# A minibinder against a DUF664 domain-containing protein

The binder covers a mostly helical surface, bordered by loops, on a DUF664 domain-containing protein from Eisenbacteria bacterium. The starting design, an 89-residue minibinder, meets this surface with its first two helices and the loop between them.

Target sequence: MDLSNYFEETWKARRTLLGAAEKVTPEEWKREFEFSWRSMQKIFAHIIEVERSWMLEDILGKKYASVGDAEIQRLYATPSLTRARGNEVAGETRAVLAEYMPGKLDETREVKGADGSSIRLTVEEILTHVFTHELRHQGQLQVVLRLLGKKPPNADWF

Starting binder sequence: NEDLKLQYAMAESHQSQAKRIVRLPLKPNMFLKFLFEQLSMIEFVEKKINENFPNVEDPEDKKMVKEAKEFIKEAKKLIKEKIKEVESQ

Predicted complex (target, then binder):
């Protein structure tokens, strides 16, 4: 399988988890736990905004404006709005994949850590980090669903 | 018990995620790093269950501990088998 296939499978699993999220109440959607990014809403927002940030800022060299709490409440108010934003961001990521996969995966970028350190990563390494980052958070969404008393859906690849 | 419910949910998620993780198309160096990180997180949950819930008496809690340990056993098996496979490359 190539990177494009792994992103499509990751987004398919995201859509399965959003389907489960559409069955929770508005209160459950925002309910906070002492865990992860605290709520289903914020975990999904973190997944999608991190994907967009890596594509726009780190790969394409464009400005990414981080999303604050007020913007999260508007853009990610419901699972339906979250699905719409996720689809938009996935479209942007598909364009990056289409440009870089046919021979540009070895290009490098300087990536700055929160501590001010920097490392050089290839575009392939950045793209791989993005979908594996989401896999970790999808596991956390399964935990949140279980804590809400729901059966987490099977979000396996394939 | 809220802490047991959390550890159970984490164990269940690790089993589900292990099935996905072992199929990743990563180059050996990145894959081994990722696999060892996952194993460490699974082992942390195992340690918490063993230390905090060694002798539960409530029947539902006993069932949860047993199932969580089964999730952990399968997750560790999958990750350890993949580590050996990648190390042999």

The binder's first helix runs past target Arg146, Val143, Gly139 and Leu135 toward the aromatic pair Trp157 and Phe158. Its loop and second helix reach target Tyr6, Glu124, Glu125 and Thr132. All structures and outcomes here come from computed predictions, not from measurements. Each candidate is compared with the working design, the best one up to that point.

## The loop and its flanking helices

Candidate 1 carries Lys27His in the binder's loop, and computed binding is about unchanged. Lysine forms a salt bridge with target Glu124, which the shorter, mostly neutral histidine hardly reaches. Binder Leu26 also trades target Thr128 for Tyr6, and binder Pro25 gains a backbone hydrogen bond to Tyr6. The bridge may matter little, or these gains may offset its loss. Lys27 stays.

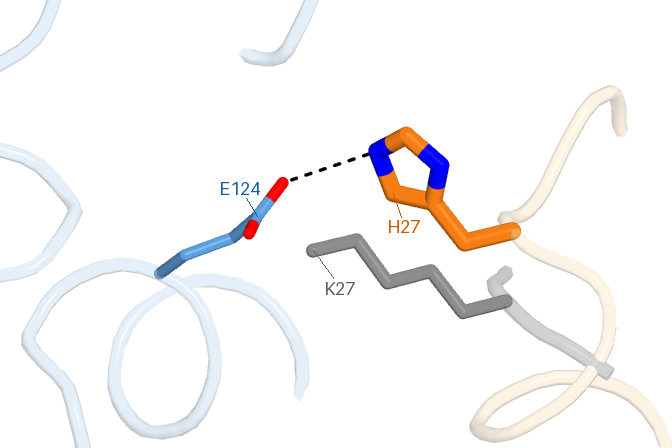
Lys27His beside target Glu124, with the old side chain in gray, the new one in orange and the target in blue. Dashes in these pictures mark polar contacts in a single prediction; some don't hold up in repeat predictions, and the text doesn't count them.

Candidate 2 combines Ala9Asp in the first helix with Leu24Ala in the loop, and it underperforms badly in silico. Beforehand, Ala9 rests against target Val143 and Arg146, and Leu24 against target Thr132 and Trp157. The altered binder cannot be placed reliably, so its contacts are unknown. Burying a charge or removing hydrophobic surface could each be responsible, and both substitutions are dropped.

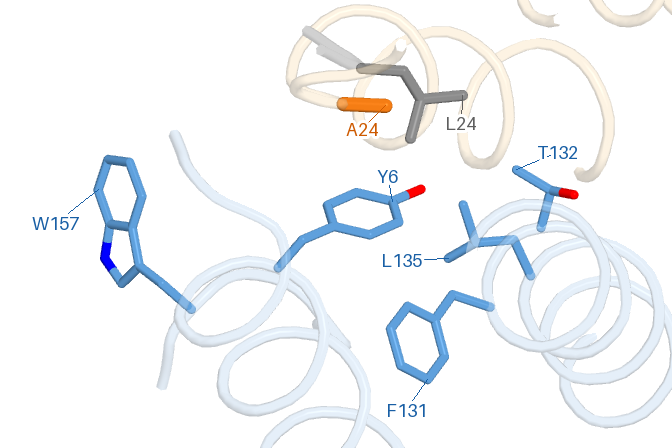
Leu24Ala among target Tyr6, Phe131, Thr132, Leu135 and Trp157.

With Phe34Tyr in the second helix, candidate 3 performs about the same in silico. Either ring lies against target Thr132, so the added hydroxyl seems tolerated. A salt bridge appears between binder Glu37 and target Arg136 without evident benefit, and Phe34 remains.

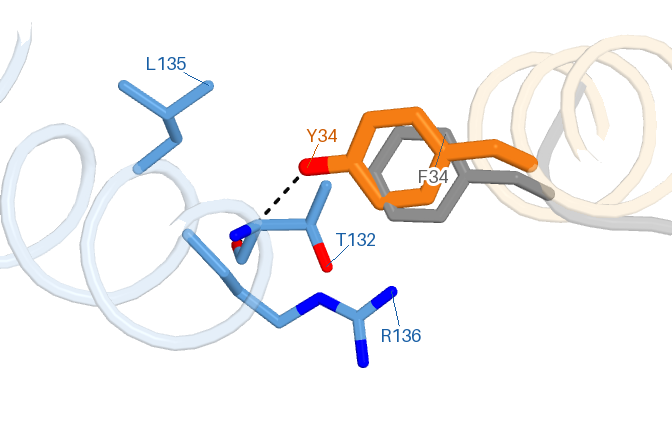
Phe34Tyr with target Thr132, Leu135 and Arg136.

## Around target Arg146

Candidate 4 places Glu12Tyr in the first helix, and computed binding goes down. The glutamate's salt bridge with target Arg146 gives way to ring packing. Binder Leu6 gains contact with target Phe35, as do binder Glu37 and Met41 with target Arg136, but these apparently cannot replace the charge pair. Glu12 is retained.

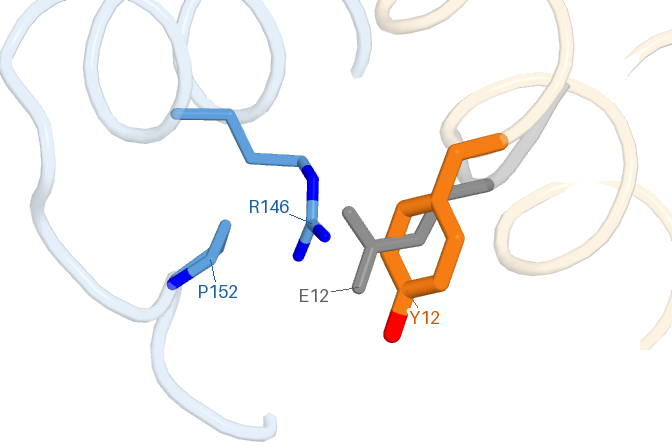
Glu12Tyr near target Arg146 and Pro152.

Candidate 5 carries Tyr8Trp, one helical turn earlier, and outperforms the working design in silico. Tyrosine only grazes target Arg146, whereas tryptophan settles against it, and binder Leu6 picks up target Phe35. The broad, electron-rich indole plausibly suits the arginine's flat, positive end, while the Glu12 salt bridge survives. Trp8 is carried forward.

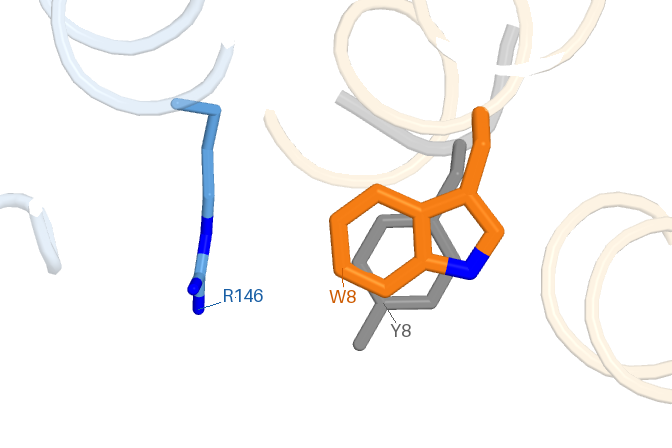
Tyr8Trp next to target Arg146.

## Target Thr132 and the aromatic pair

Phe34Leu, in candidate 6, leaves computed binding roughly level. Leucine keeps the second helix in contact with target Thr132, as phenylalanine and tyrosine do, suggesting that this position does not need a ring. The working design keeps Phe34.

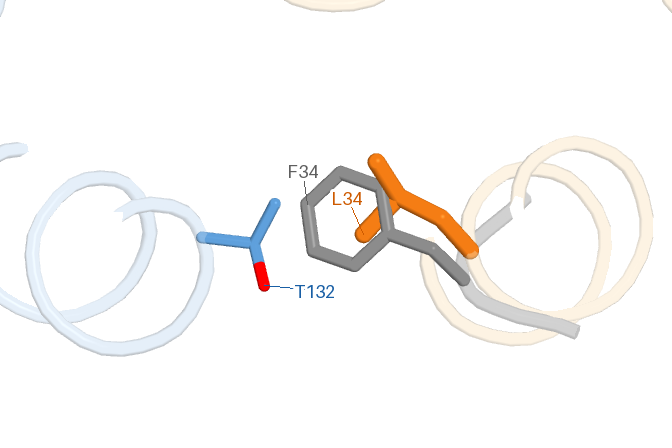
Phe34Leu beside target Thr132.

Candidate 7 introduces Arg23Ile at the end of the first helix, which is expected to make little difference. Arginine only skims target Trp157 and Phe158 in the working design. Isoleucine lies against both, and its backbone hydrogen-bonds to target Tyr6. The contacts do not explain why this closer fit brings no gain. Arg23 stays.

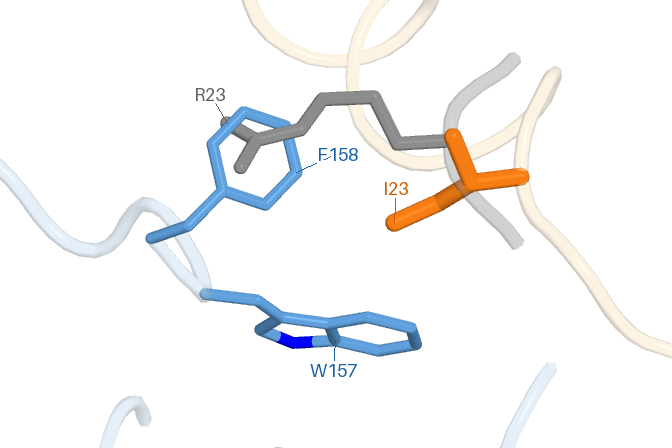
Arg23Ile with target Trp157 and Phe158.

## The face of the first helix

Candidate 8 pairs Lys5Arg with Ala9Val, and computed binding goes down sharply. Binder position 5 exchanges packing against target Leu147 for a hydrogen bond to the Arg146 backbone. Valine still meets target Val143 and Arg146, but binder Trp8 loses Arg146 and binder Lys27 loses its packing with target Glu124, despite gains around the loop. The branched valine may crowd a tight space, although the pair leaves the cause open. Neither is kept.

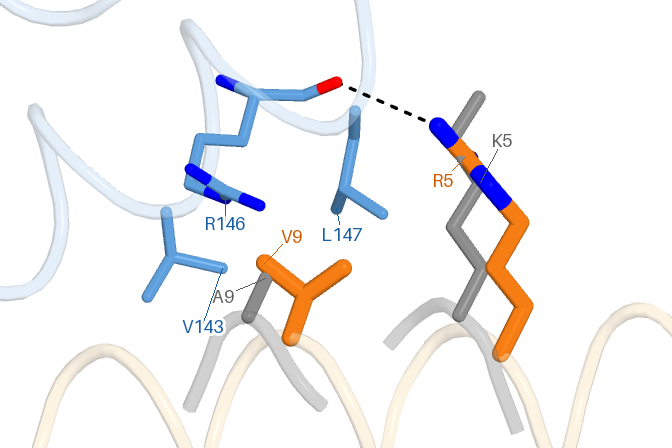
Ala9Val and Lys5Arg near target Val143, Arg146 and Leu147.

Ala9Lys alone makes candidate 9, and it is expected to hurt greatly. Alanine's methyl group fits against target Val143 and Arg146, while the lysine version yields no dependable bound arrangement. A long, positive side chain probably lacks room here and may also repel the arginine. Ala9 remains.

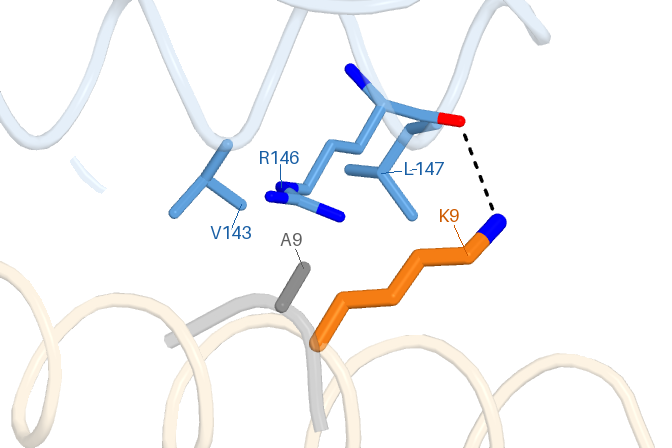
Ala9Lys with target Val143, Arg146 and Leu147.

Candidate 10 joins Ser13Asn to the loop substitution Leu26Tyr and underperforms by a wide margin in silico. Asparagine preserves serine's hydrogen bond to the target Gly139 backbone and presses against Gly139 and Val143, while binder Ala9 loses Val143. Leu26 only brushes target Phe131 and Thr132, whereas Tyr26 engages target Tyr6 through packing and a backbone hydrogen bond. Extra bulk over the glycine might wedge the helices apart, but neither substitution is tested alone. Both are discarded.

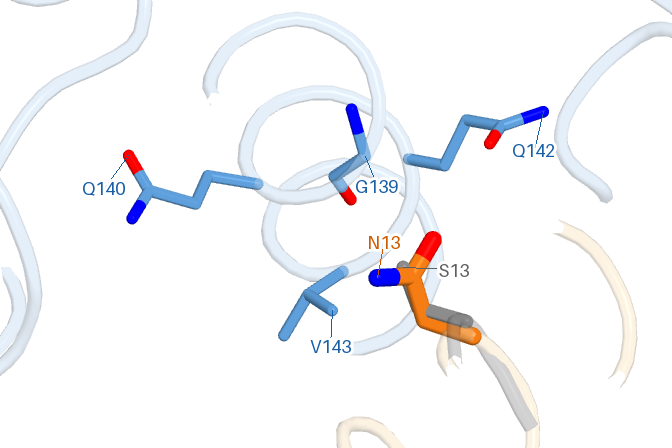
Ser13Asn facing target Gly139, Gln140, Gln142 and Val143.

Candidate 11 repeats Glu12Tyr, now with Trp8 present, and computed binding goes far down. Tyrosine both lies against and hydrogen-bonds to target Arg146, but the salt bridge is again gone. Both attempts suggest that negative charge matters here, though the contacts leave this steeper fall unexplained. Glu12 stays.

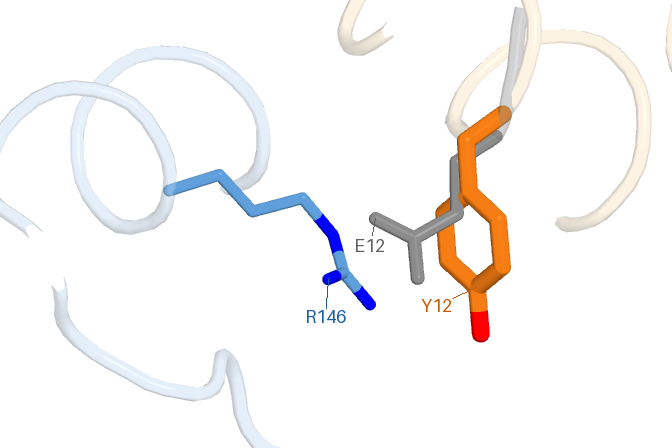
Glu12Tyr beside target Arg146.

Together, Ala9Glu and Gln17Leu in candidate 12 are expected to hurt severely. Glu9 keeps alanine's packing partners and adds a salt bridge to target Arg146, yet binder Trp8 loses that arginine. Leu17 rests against target Leu135 and Arg136 but cannot make glutamine's hydrogen bond to the Leu135 backbone. Binder Arg20 also loses its hydrogen bond to target Gln138. Crowding, lost polar anchors or both could be at fault, and the pair is set aside.

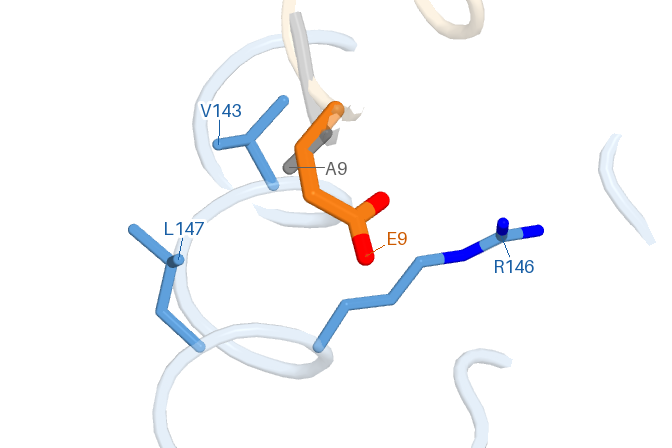
Ala9Glu among target Val143, Arg146 and Leu147.

## The two helices at target Arg136 and Val143

Candidate 13 brings Lys33Asp and Gln38Thr into the second helix, and computed binding goes up. Gln38 scarcely meets target Arg136, whereas the threonine hydrogen-bonds to it. Position 33 has no consistent target contact before or after. The new bond is a plausible explanation, but the charge reversal could act indirectly, so the credit belongs to the pair. Both enter the working design.

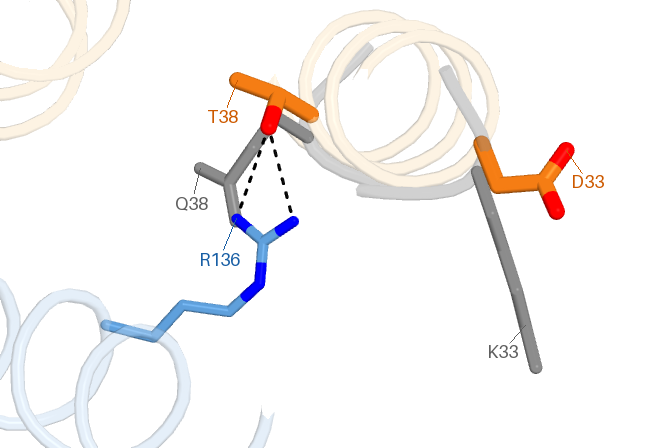
Gln38Thr and Lys33Asp with target Arg136.

Candidate 14, Ala9Gly in the first helix, underperforms heavily in silico. Without the methyl group, packing against target Val143 and Arg146 dwindles to a faint touch on Val143. The binder shifts, and its Met30 loses target Glu125. Lost packing and glycine's flexibility may both contribute. Alongside the larger replacements, this suggests a space sized for alanine, which is retained.

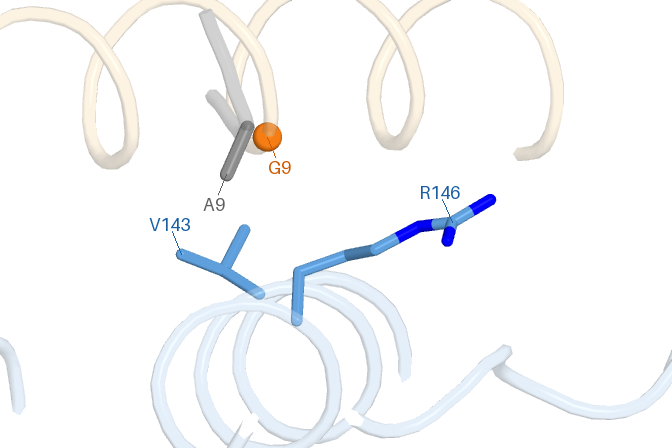
Ala9Gly near target Val143 and Arg146.

## The loop at target Tyr6

In candidate 15, Pro25Asn is expected to help. Asparagine keeps the backbone hydrogen bond to target Tyr6 while giving up proline's packing against it. Nearby, binder Arg20 gains a backbone hydrogen bond to target Trp157, and binder Leu24 reaches target Phe131. Removing proline's constraint may let the loop seat these neighbors better. Asn25 is adopted.

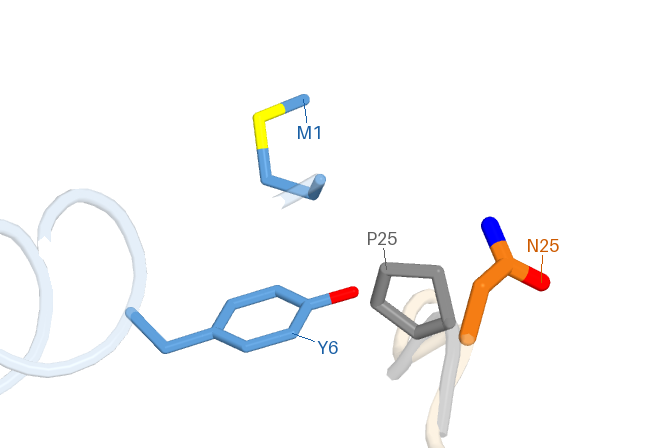
Pro25Asn with target Met1 and Tyr6.

## The whole interface

Candidate 15 is the best overall, carrying Tyr8Trp, Pro25Asn, Lys33Asp and Gln38Thr. It far outperforms the starting design in silico, and its interface is predicted with confidence.

Final binder sequence: NEDLKLQWAMAESHQSQAKRIVRLNLKPNMFLDFLFETLSMIEFVEKKINENFPNVEDPEDKKMVKEAKEFIKEAKKLIKEKIKEVESQ

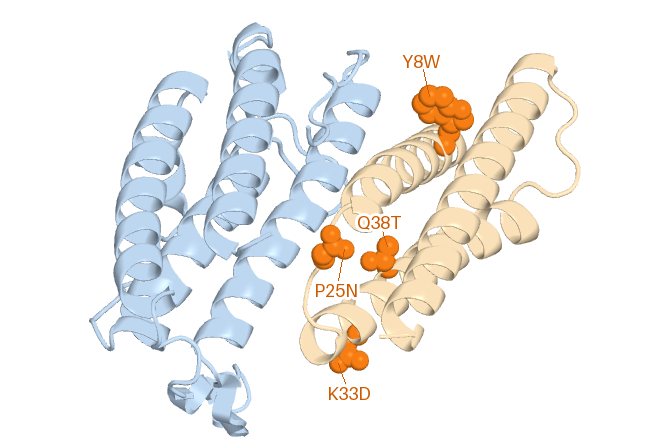
The final complex, with the target in pale blue, the binder in pale orange and side chains that differ from the start as orange spheres.

The predictions favor a first helix that sits close to the target, with alanine at binder position 9 against target Val143, and a large aromatic at 8 and an acid at 12 sharing target Arg146. The favored design also keeps the hydrogen bonds from binder Ser13, Gln17 and Arg20 to the target backbone, although their separate contributions are untested.

In the loop, the favored arrangement has hydrophobic Leu24 among target Tyr6, Phe131 and Trp157, followed by asparagine rather than proline. In the second helix, binder Glu37, Thr38 and Met41 offer target Arg136 a charge partner, a hydrogen bond and packing, with Asp33 accompanying Thr38. Binder positions 23, 27 and 34 tolerate the replacements tried.

The predictions argue against trading the acid at binder position 12 for tyrosine, and against enlarging, charging or removing the side chain at 9. Less certainly, because these changes come only in pairs, they also disfavor extra bulk at 13, a nonpolar residue at 17 and a trimmed side chain at 24.